Researcher: The target is a bacterial acylphosphatase: MPTVHYIIAGTVQGVGFRRFVMLNAQRLGLRGFVANLEDGTVECVAQGDMDTISELEMLLRQGPHHSDVTSITCTDVDNSRTYTQFRII

The starting nanobody is: EVQLVESGGGLVQAGGSLRLSCAASGFTIRGGNSYWYRQAPGKEREWVAAINSGGSTRYADSVKGRFTISRDNSKNTVYLQMNSLKPEDTAVYYCNVLKLLRGKIGIDYWGQGTQVTVSS

Backbone model:
Amino acid sequence: MPTVHYIIAGTVQGVGFRRFVMLNAQRLGLRGFVANLEDGTVECVAQGDMDTISELEMLLRQGPHHSDVTSITCTDVDNSRTYTQFRII
Amino acid sequence: EVQLVESGGGLVQAGGSLRLSCAASGFTIRGGNSYWYRQAPGKEREWVAAINSGGSTRYADSVKGRFTISRDNSKNTVYLQMNSLKPEDTAVYYCNVLKLLRGKIGIDYWGQGTQVTVSS
């Protein structure tokens, strides 16, 4: 099952970013997680159909009202574990 | 060498239209997401529009209904059609693509930008 690992940088912590991602990922039927990292970035793992992951990527780039996404790095993850839901962790 | 080159900017009267182009070289835009941003003098850069691999589009509220992002894979080019332009649309417009490197690592790449000036 396609799985993409994102690191999102910018003004992305403390602005409702994780909740924004979780709600959109759940609406899209994606699995995985979103988490704050200690360096101020947000980590997002999205698992599901590649076209649907591509839709989430546009939402990650947009972000919620108070955010400012300055860069995104991504990696395809081969042989990832299977996620059963999308959670904030 | 990977390059994104924006063109099509210029001076236009309010209510007018412009079509921006972003030509990619050194990689193929097919199968990925492409984005337009803009930055007005003294302001932070803002996201404007996006198109995903499947052709789905999203727009900032400030431009929705007036701007259209599109892609021509045969020309390796992304477009931004800007209609009903307003003075507040004055900015340098940048295209942005998540550049996939060998080994499936995607890194942001930015063009140099093209100036759009809308006079009243």
């Amino acid at each position: 099952m396609p799985t993409v690992h994102y690191i999102i940088a910018g003004t992305v912590q403390g602005v409702g970013f994780r909740r924004f991602v979780m709600l959109n990922a759940q609406r899209l039927g994606l699995r995985g997680f979103v988490a704050n990292l200690e360096d101020g970035t947000v980590e997002c793992v999205a698992q599901g159909d590649m076209d649907t992951i591509s839709e989430l990527e546009m939402l990650l780039r947009q972000g919620p009202h108070h955010s400012d996404v300055t860069s995104i790095t991504c990696t395809d993850v081969d042989n990832s574990r299977t996620y059963t839901q999308f959670r904030i962790i | 060498e990977v390059q994104l080159v924006e063109s099509g900017g210029g001076l236009v009267q309010a209510g007018g239209s412009l079509r921006l182009s972003c030509a990619a070289s050194g990689f193929t835009i097919r199968g990925g997401n492409s984005y337009w941003y803009r930055q007005a003098p003294g302001k932070e850069r803002e996201w404007v529009a996006a198109i995903n691999s499947g052709g789905s589009t999203r727009y900032a509220d400030s431009v929705k209904g007036r701007f259209t992002i599109s892609r021509d894979n045969s020309k390796n080019t992304v477009y931004l059609q800007m209609n009903s332009l307003k003075p507040e649309d004055t900015a340098v417009y940048y295209c942005n693509v998540l550049k996939l490197l060998r080994g499936k690592i995607g890194i942001d790449y930015w063009g140099q930008g093209t100036q759009v000036t809308v006079s009243s």

All structures and binding effects here are computed, not measured.

Numbering each chain sequentially, how's predicted binding affected by K104R in the binder?

Modeller: It isn't, really. K104 in CDR3 forms a backbone-to-backbone hydrogen bond with target D76, whereas arginine only grazes target C74 and T75. The parent sequence stays.

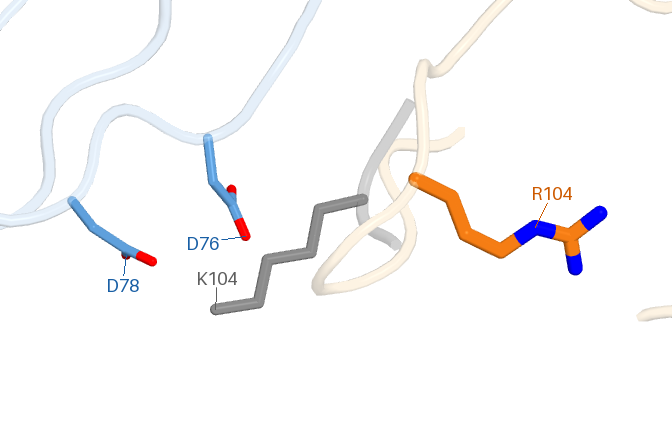
K104R near target D76 and D78, with the old side chain gray, the new one orange and target residues blue. In every panel, a dashed line is a polar contact in that particular model; the text counts only contacts that most of the models share.

Researcher: Suppose N52S/I105R were present. Would the modelled binder become poorer?

Modeller: No, better, and this becomes the parent sequence. In CDR2, serine keeps asparagine's hydrogen bond to target E55 and packing against M58, but loses S54. Position 105 in CDR3 remains peripheral, while nearby R102 gains a salt bridge to target D78. Neither mutation can be credited alone.

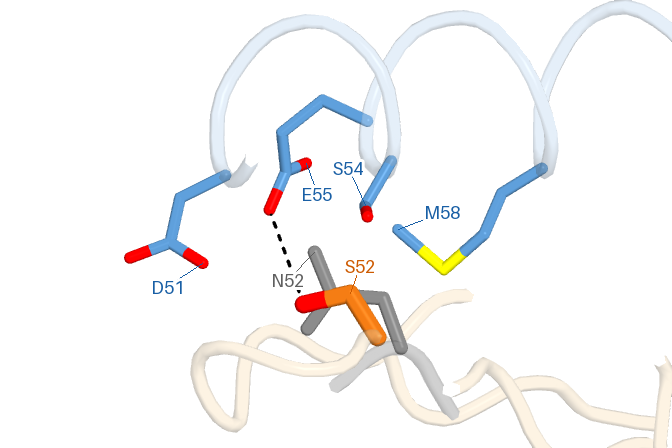
N52S beside target D51, S54, E55 and M58.

Researcher: Up, down or flat: predicted binding after N33W/S53D?

Modeller: Far down, with no reliable pose. N33 in CDR1 hydrogen-bonds to target S54 and E57, and S53 in CDR2 to target D51 and S54. Tryptophan may crowd this helix, and aspartate may repel its acids.

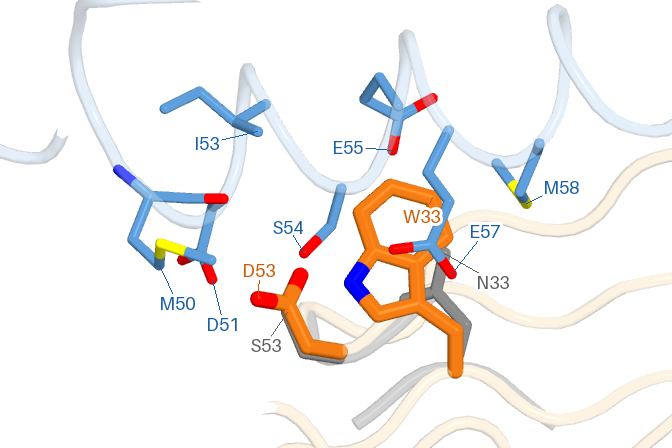
N33W/S53D laid onto the earlier pose, near target D51, S54 and E57.

Researcher: What does N33Y alone do to predicted binding?

Modeller: It falls sharply, and the placement is again uncertain. Asparagine's compact amide fits against target S54 and E57, where a ring is probably too bulky.

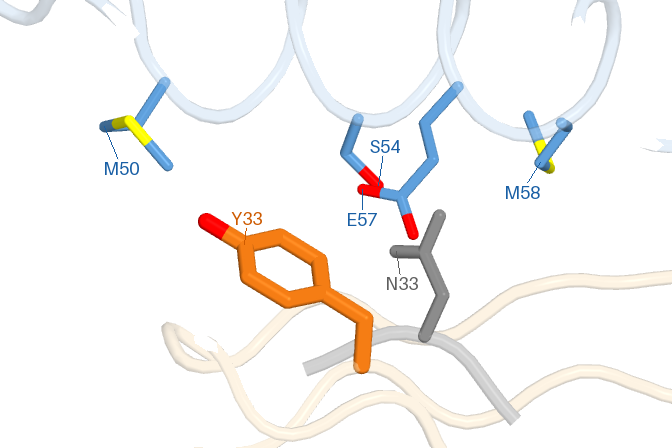
N33Y near target M50, S54, E57 and M58.

Researcher: Would Y35F/S52N/R102S make a poorer binder in the model?

Modeller: Yes, a poorer one. F35 in CDR1 still rests against target M58 and R61, but lacks the hydroxyl that bonded to E57. S102 gives up the salt bridge to target D78, while N52 keeps serine's contacts. Either polar loss could contribute.

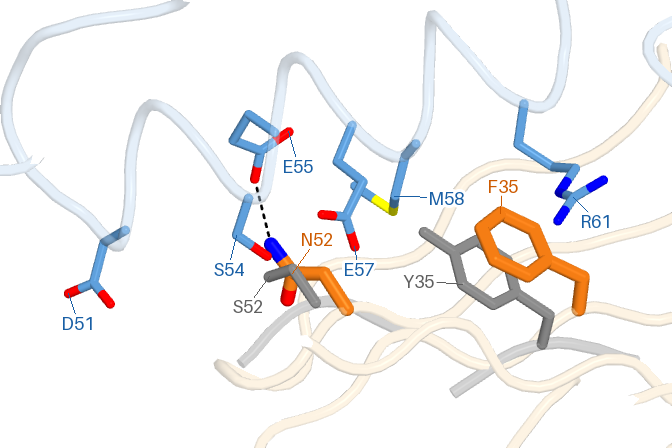
S52N and Y35F near target E55, E57, M58 and R61.

Researcher: Is predicted binding up, down or flat with Y35W/L98E/R105T?

Modeller: Far down, in a different pose. W35 leaves target E57, M58 and R61 for F33 and I89. Position 98 in CDR3 trades packing on target C74 for a hydrogen bond to Y83, and T105 only brushes target D78. Added bulk or charge may disfavor the original site.

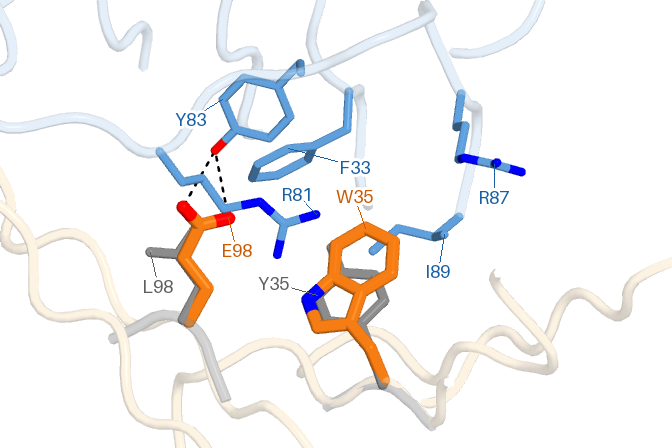
Y35W and L98E near target F33, Y83 and I89, with the old binder laid onto the new pose.

Researcher: How's modelled binding affected by N96D?

Modeller: Hardly at all. This CDR3 residue's hydrogen bond to target R61 becomes a salt bridge, but binder R102 loses its bridge to target D78, perhaps offsetting that. The parent sequence stays.

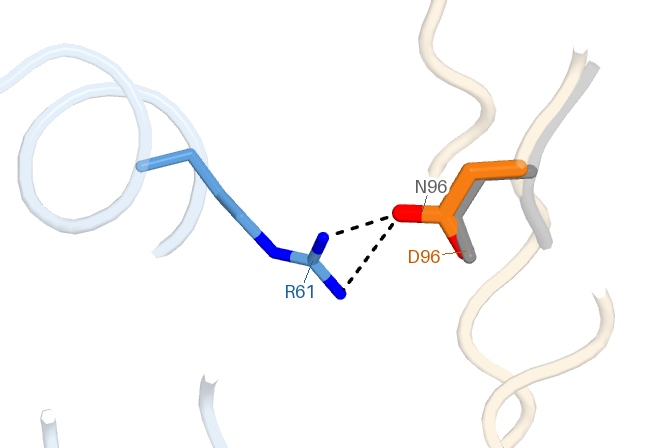
N96D beside target R61.

Researcher: Suppose we had R58Y. Would predicted binding suffer?

Modeller: Yes, badly, with no trustworthy pose. Binder R58 in CDR2 lies along target M58 and L59 and hydrogen-bonds to Q62. A rigid ring probably cannot reproduce that flexible reach.

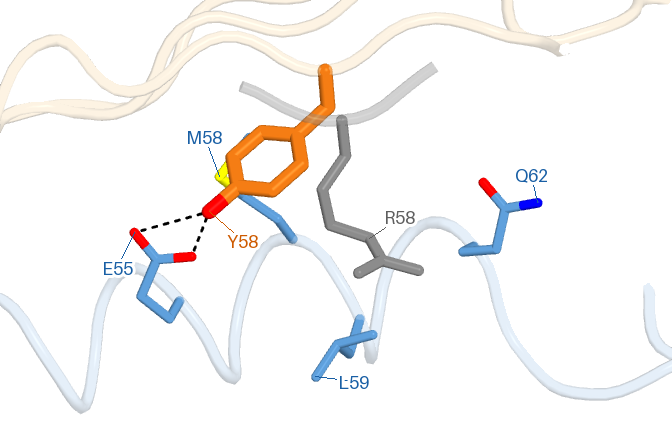
R58Y near target E55, M58, L59 and Q62.

Researcher: Up, down or flat for computed binding after L101Y?

Modeller: Up, so it joins the parent sequence. Leucine and tyrosine at this CDR3 position both just skim target D76, so the contacts don't explain the gain.

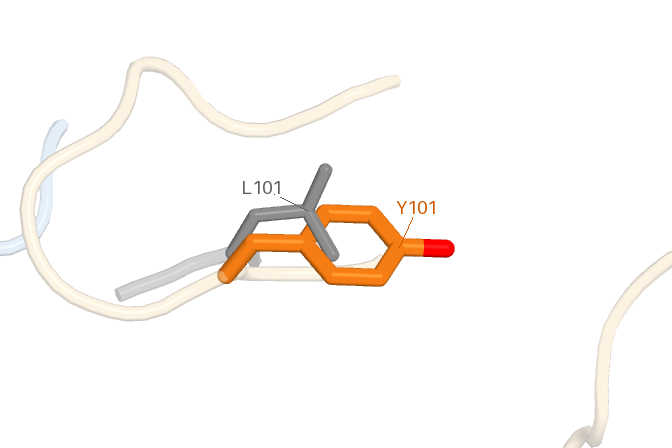
L101Y, with no target residue close enough to draw.

Researcher: How does predicted binding respond to N33R/R58L/G103P?

Modeller: Very negatively, and no convincing pose emerges. The candidate replaces N33 against target S54 and E57, and R58 against target Q62. Proline also lacks a backbone NH and stiffens CDR3 where G103 bonded to target D76. Any of these could hurt.

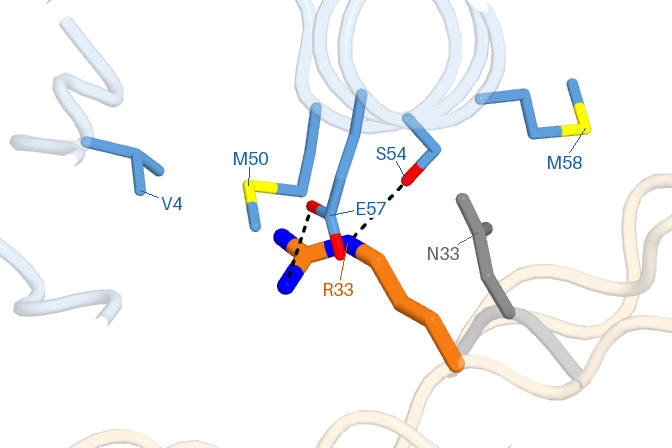
N33R near target S54, E57 and M58.

Researcher: Would K104R make the current parent sequence a poorer binder in the model?

Modeller: No, about as good as before, and lysine stays. This time both residues make the backbone hydrogen bond with target D76, which needs no particular side chain.

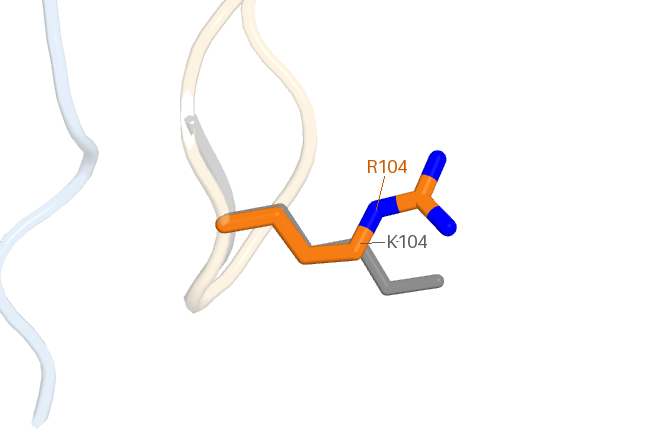
K104R, with no target residue within drawing range.

Researcher: Up, down or flat: expected binding after S52F/L98G/R102K?

Modeller: Far down, without a dependable pose. S52 bonded to target E55, L98 packed against target E57 and C74, and R102 made only glancing contact. Glycine removes that packing and may loosen CDR3, though its effect isn't isolated.

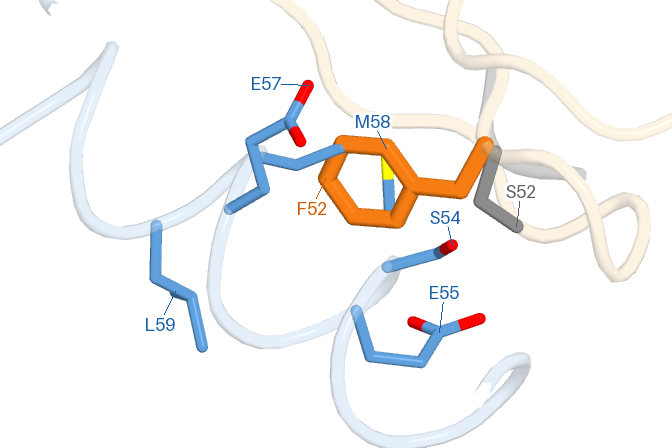
S52F laid onto the earlier pose, near target S54, E55 and M58.

Researcher: How's predicted binding affected by R58H?

Modeller: It drops steeply. Histidine keeps target M58 but loses L59 and the hydrogen bond to Q62, and binder Y37 loses its bond to target R61. As with tyrosine, a ring seems a poor substitute for arginine's long chain.

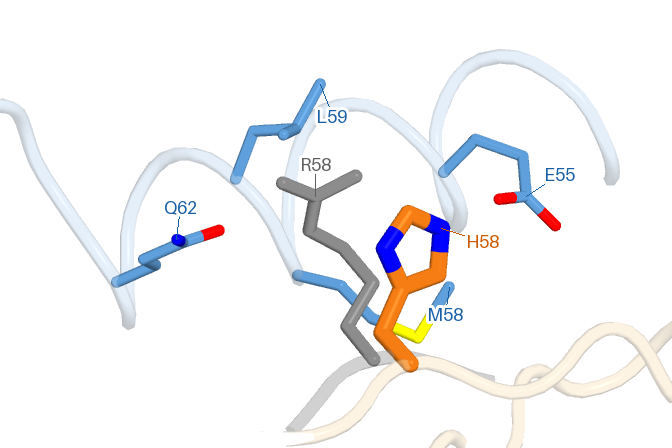
R58H near target M58, L59 and Q62.

Researcher: Suppose Y101N were present. Would the predicted binder be poorer?

Modeller: Yes, much poorer. Asparagine grazes target D76 just as tyrosine does, but binder K104 loses its backbone bond to that residue. Tyrosine may help shape CDR3, an effect its direct contacts wouldn't show.

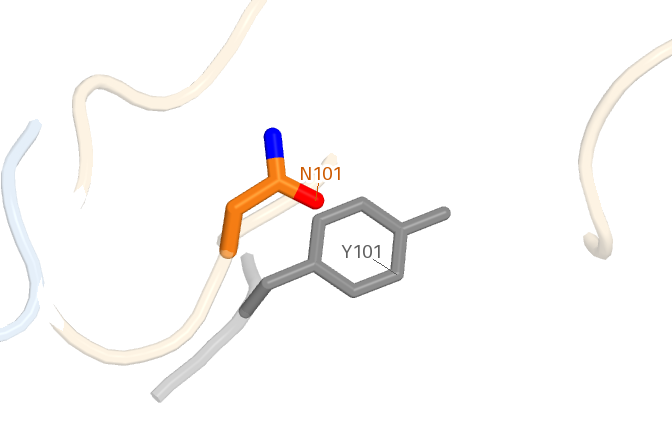
Y101N, with no target residue near enough to show.

Researcher: Which way does modelled binding go with Y35I/Y101R/R105I?

Modeller: Far down, and the pose shifts. I35 keeps target R61 but loses E57 and M58, while positions 101 and 105 stay marginal. Binder N33 also loses its hydrogen bonds to target S54 and E57. Losing either tyrosine could matter.

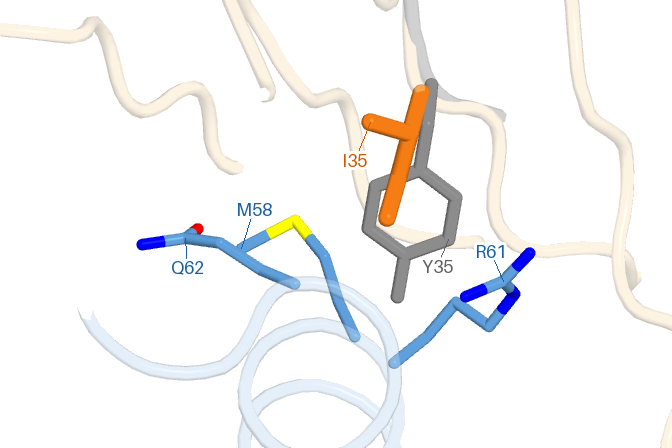
Y35I near target M58, R61 and Q62, with the old binder laid onto the new pose.

Researcher: What is the predicted effect of S52N/S56R/R58Y on binding?

Modeller: Strongly negative, with no credible placement. Both CDR2 serines hydrogen-bonded to target E55, and R58 to target Q62. R58Y was very damaging alone, so it may be explanation enough.

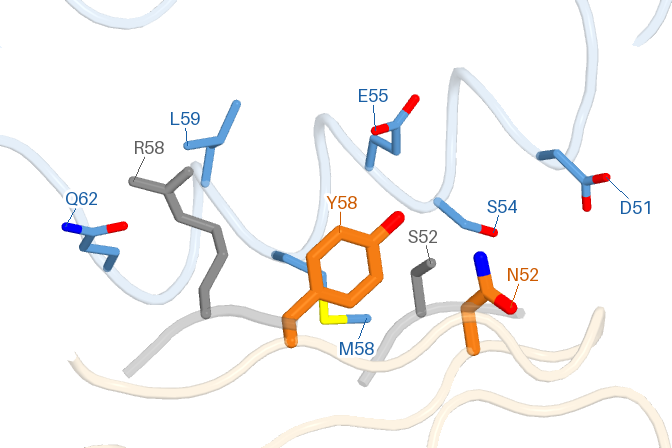
R58Y and S52N near target E55, M58, L59 and Q62.

Researcher: Would G32S/S52F/I107T make a poorer binder in the model?

Modeller: No, a better one, and it becomes the parent sequence. In a shifted pose, F52 gives up serine's hydrogen bond to target E55 and spreads across D51, S54, E55 and M58. Framework W47 gains packing on target M58, and binder S56 bonds to target D51. S32 in CDR1 has no lasting contact, and T107 in CDR3 newly grazes target I72 and T73. The broader packing plausibly helps, but S52F also appeared in a much poorer candidate, so its partners matter.

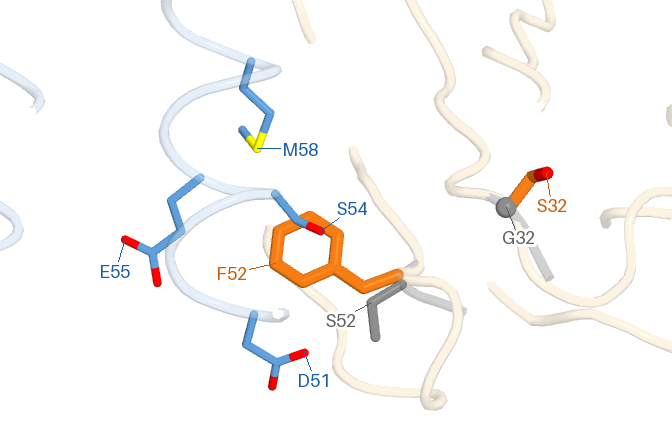
S52F and G32S near target D51, S54, E55 and M58, with the old binder laid onto the new pose.

Researcher: Which design is best overall?

Modeller: That last candidate, carrying G32S/N52F/L101Y/I105R/I107T relative to the start. It is predicted to bind far better than the starting nanobody, with a confidently modelled interface: EVQLVESGGGLVQAGGSLRLSCAASGFTIRGSNSYWYRQAPGKEREWVAAIFSGGSTRYADSVKGRFTISRDNSKNTVYLQMNSLKPEDTAVYYCNVLKLYRGKRGTDYWGQGTQVTVSS

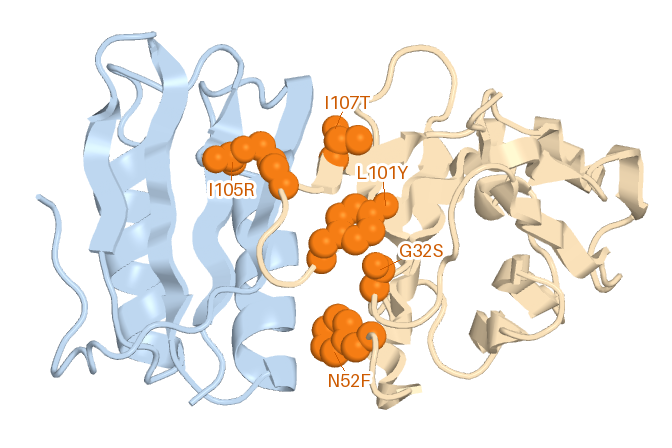
The final complex, with the target pale blue, the binder pale orange and side chains that differ from the start as orange spheres.

Researcher: What does this target want from a binder?

Modeller: The predictions favor gripping a helix and a neighboring strand together. On the helix, target S54 and E57 suit a compact polar residue at binder 33, and E57 also accepts the hydroxyl of binder Y35. Target M58 takes aromatic packing from binder Y35, W47 and, in the right company, F52. Binder 58 favors arginine, which ends up salt-bridged to target E55. Target R61 pairs with the binder's acidic D108, with framework Y37 and W110 packed against it.

Along the strand, the binder's Y101, G103, G106 and D108 make backbone hydrogen bonds with target D76, C74 and I72. Binder L98 and L100 supply hydrophobic packing around target C74, and binder R102 meets the charge of target D76. Position 101 favors tyrosine over leucine or asparagine, while 104 accepts lysine or arginine.

The predictions argue against bulky residues at binder 33, rings at 58 and asparagine at 101. Replacing Y35 or L98, or putting proline at 103, also looks risky, although those mutations appear only in combinations.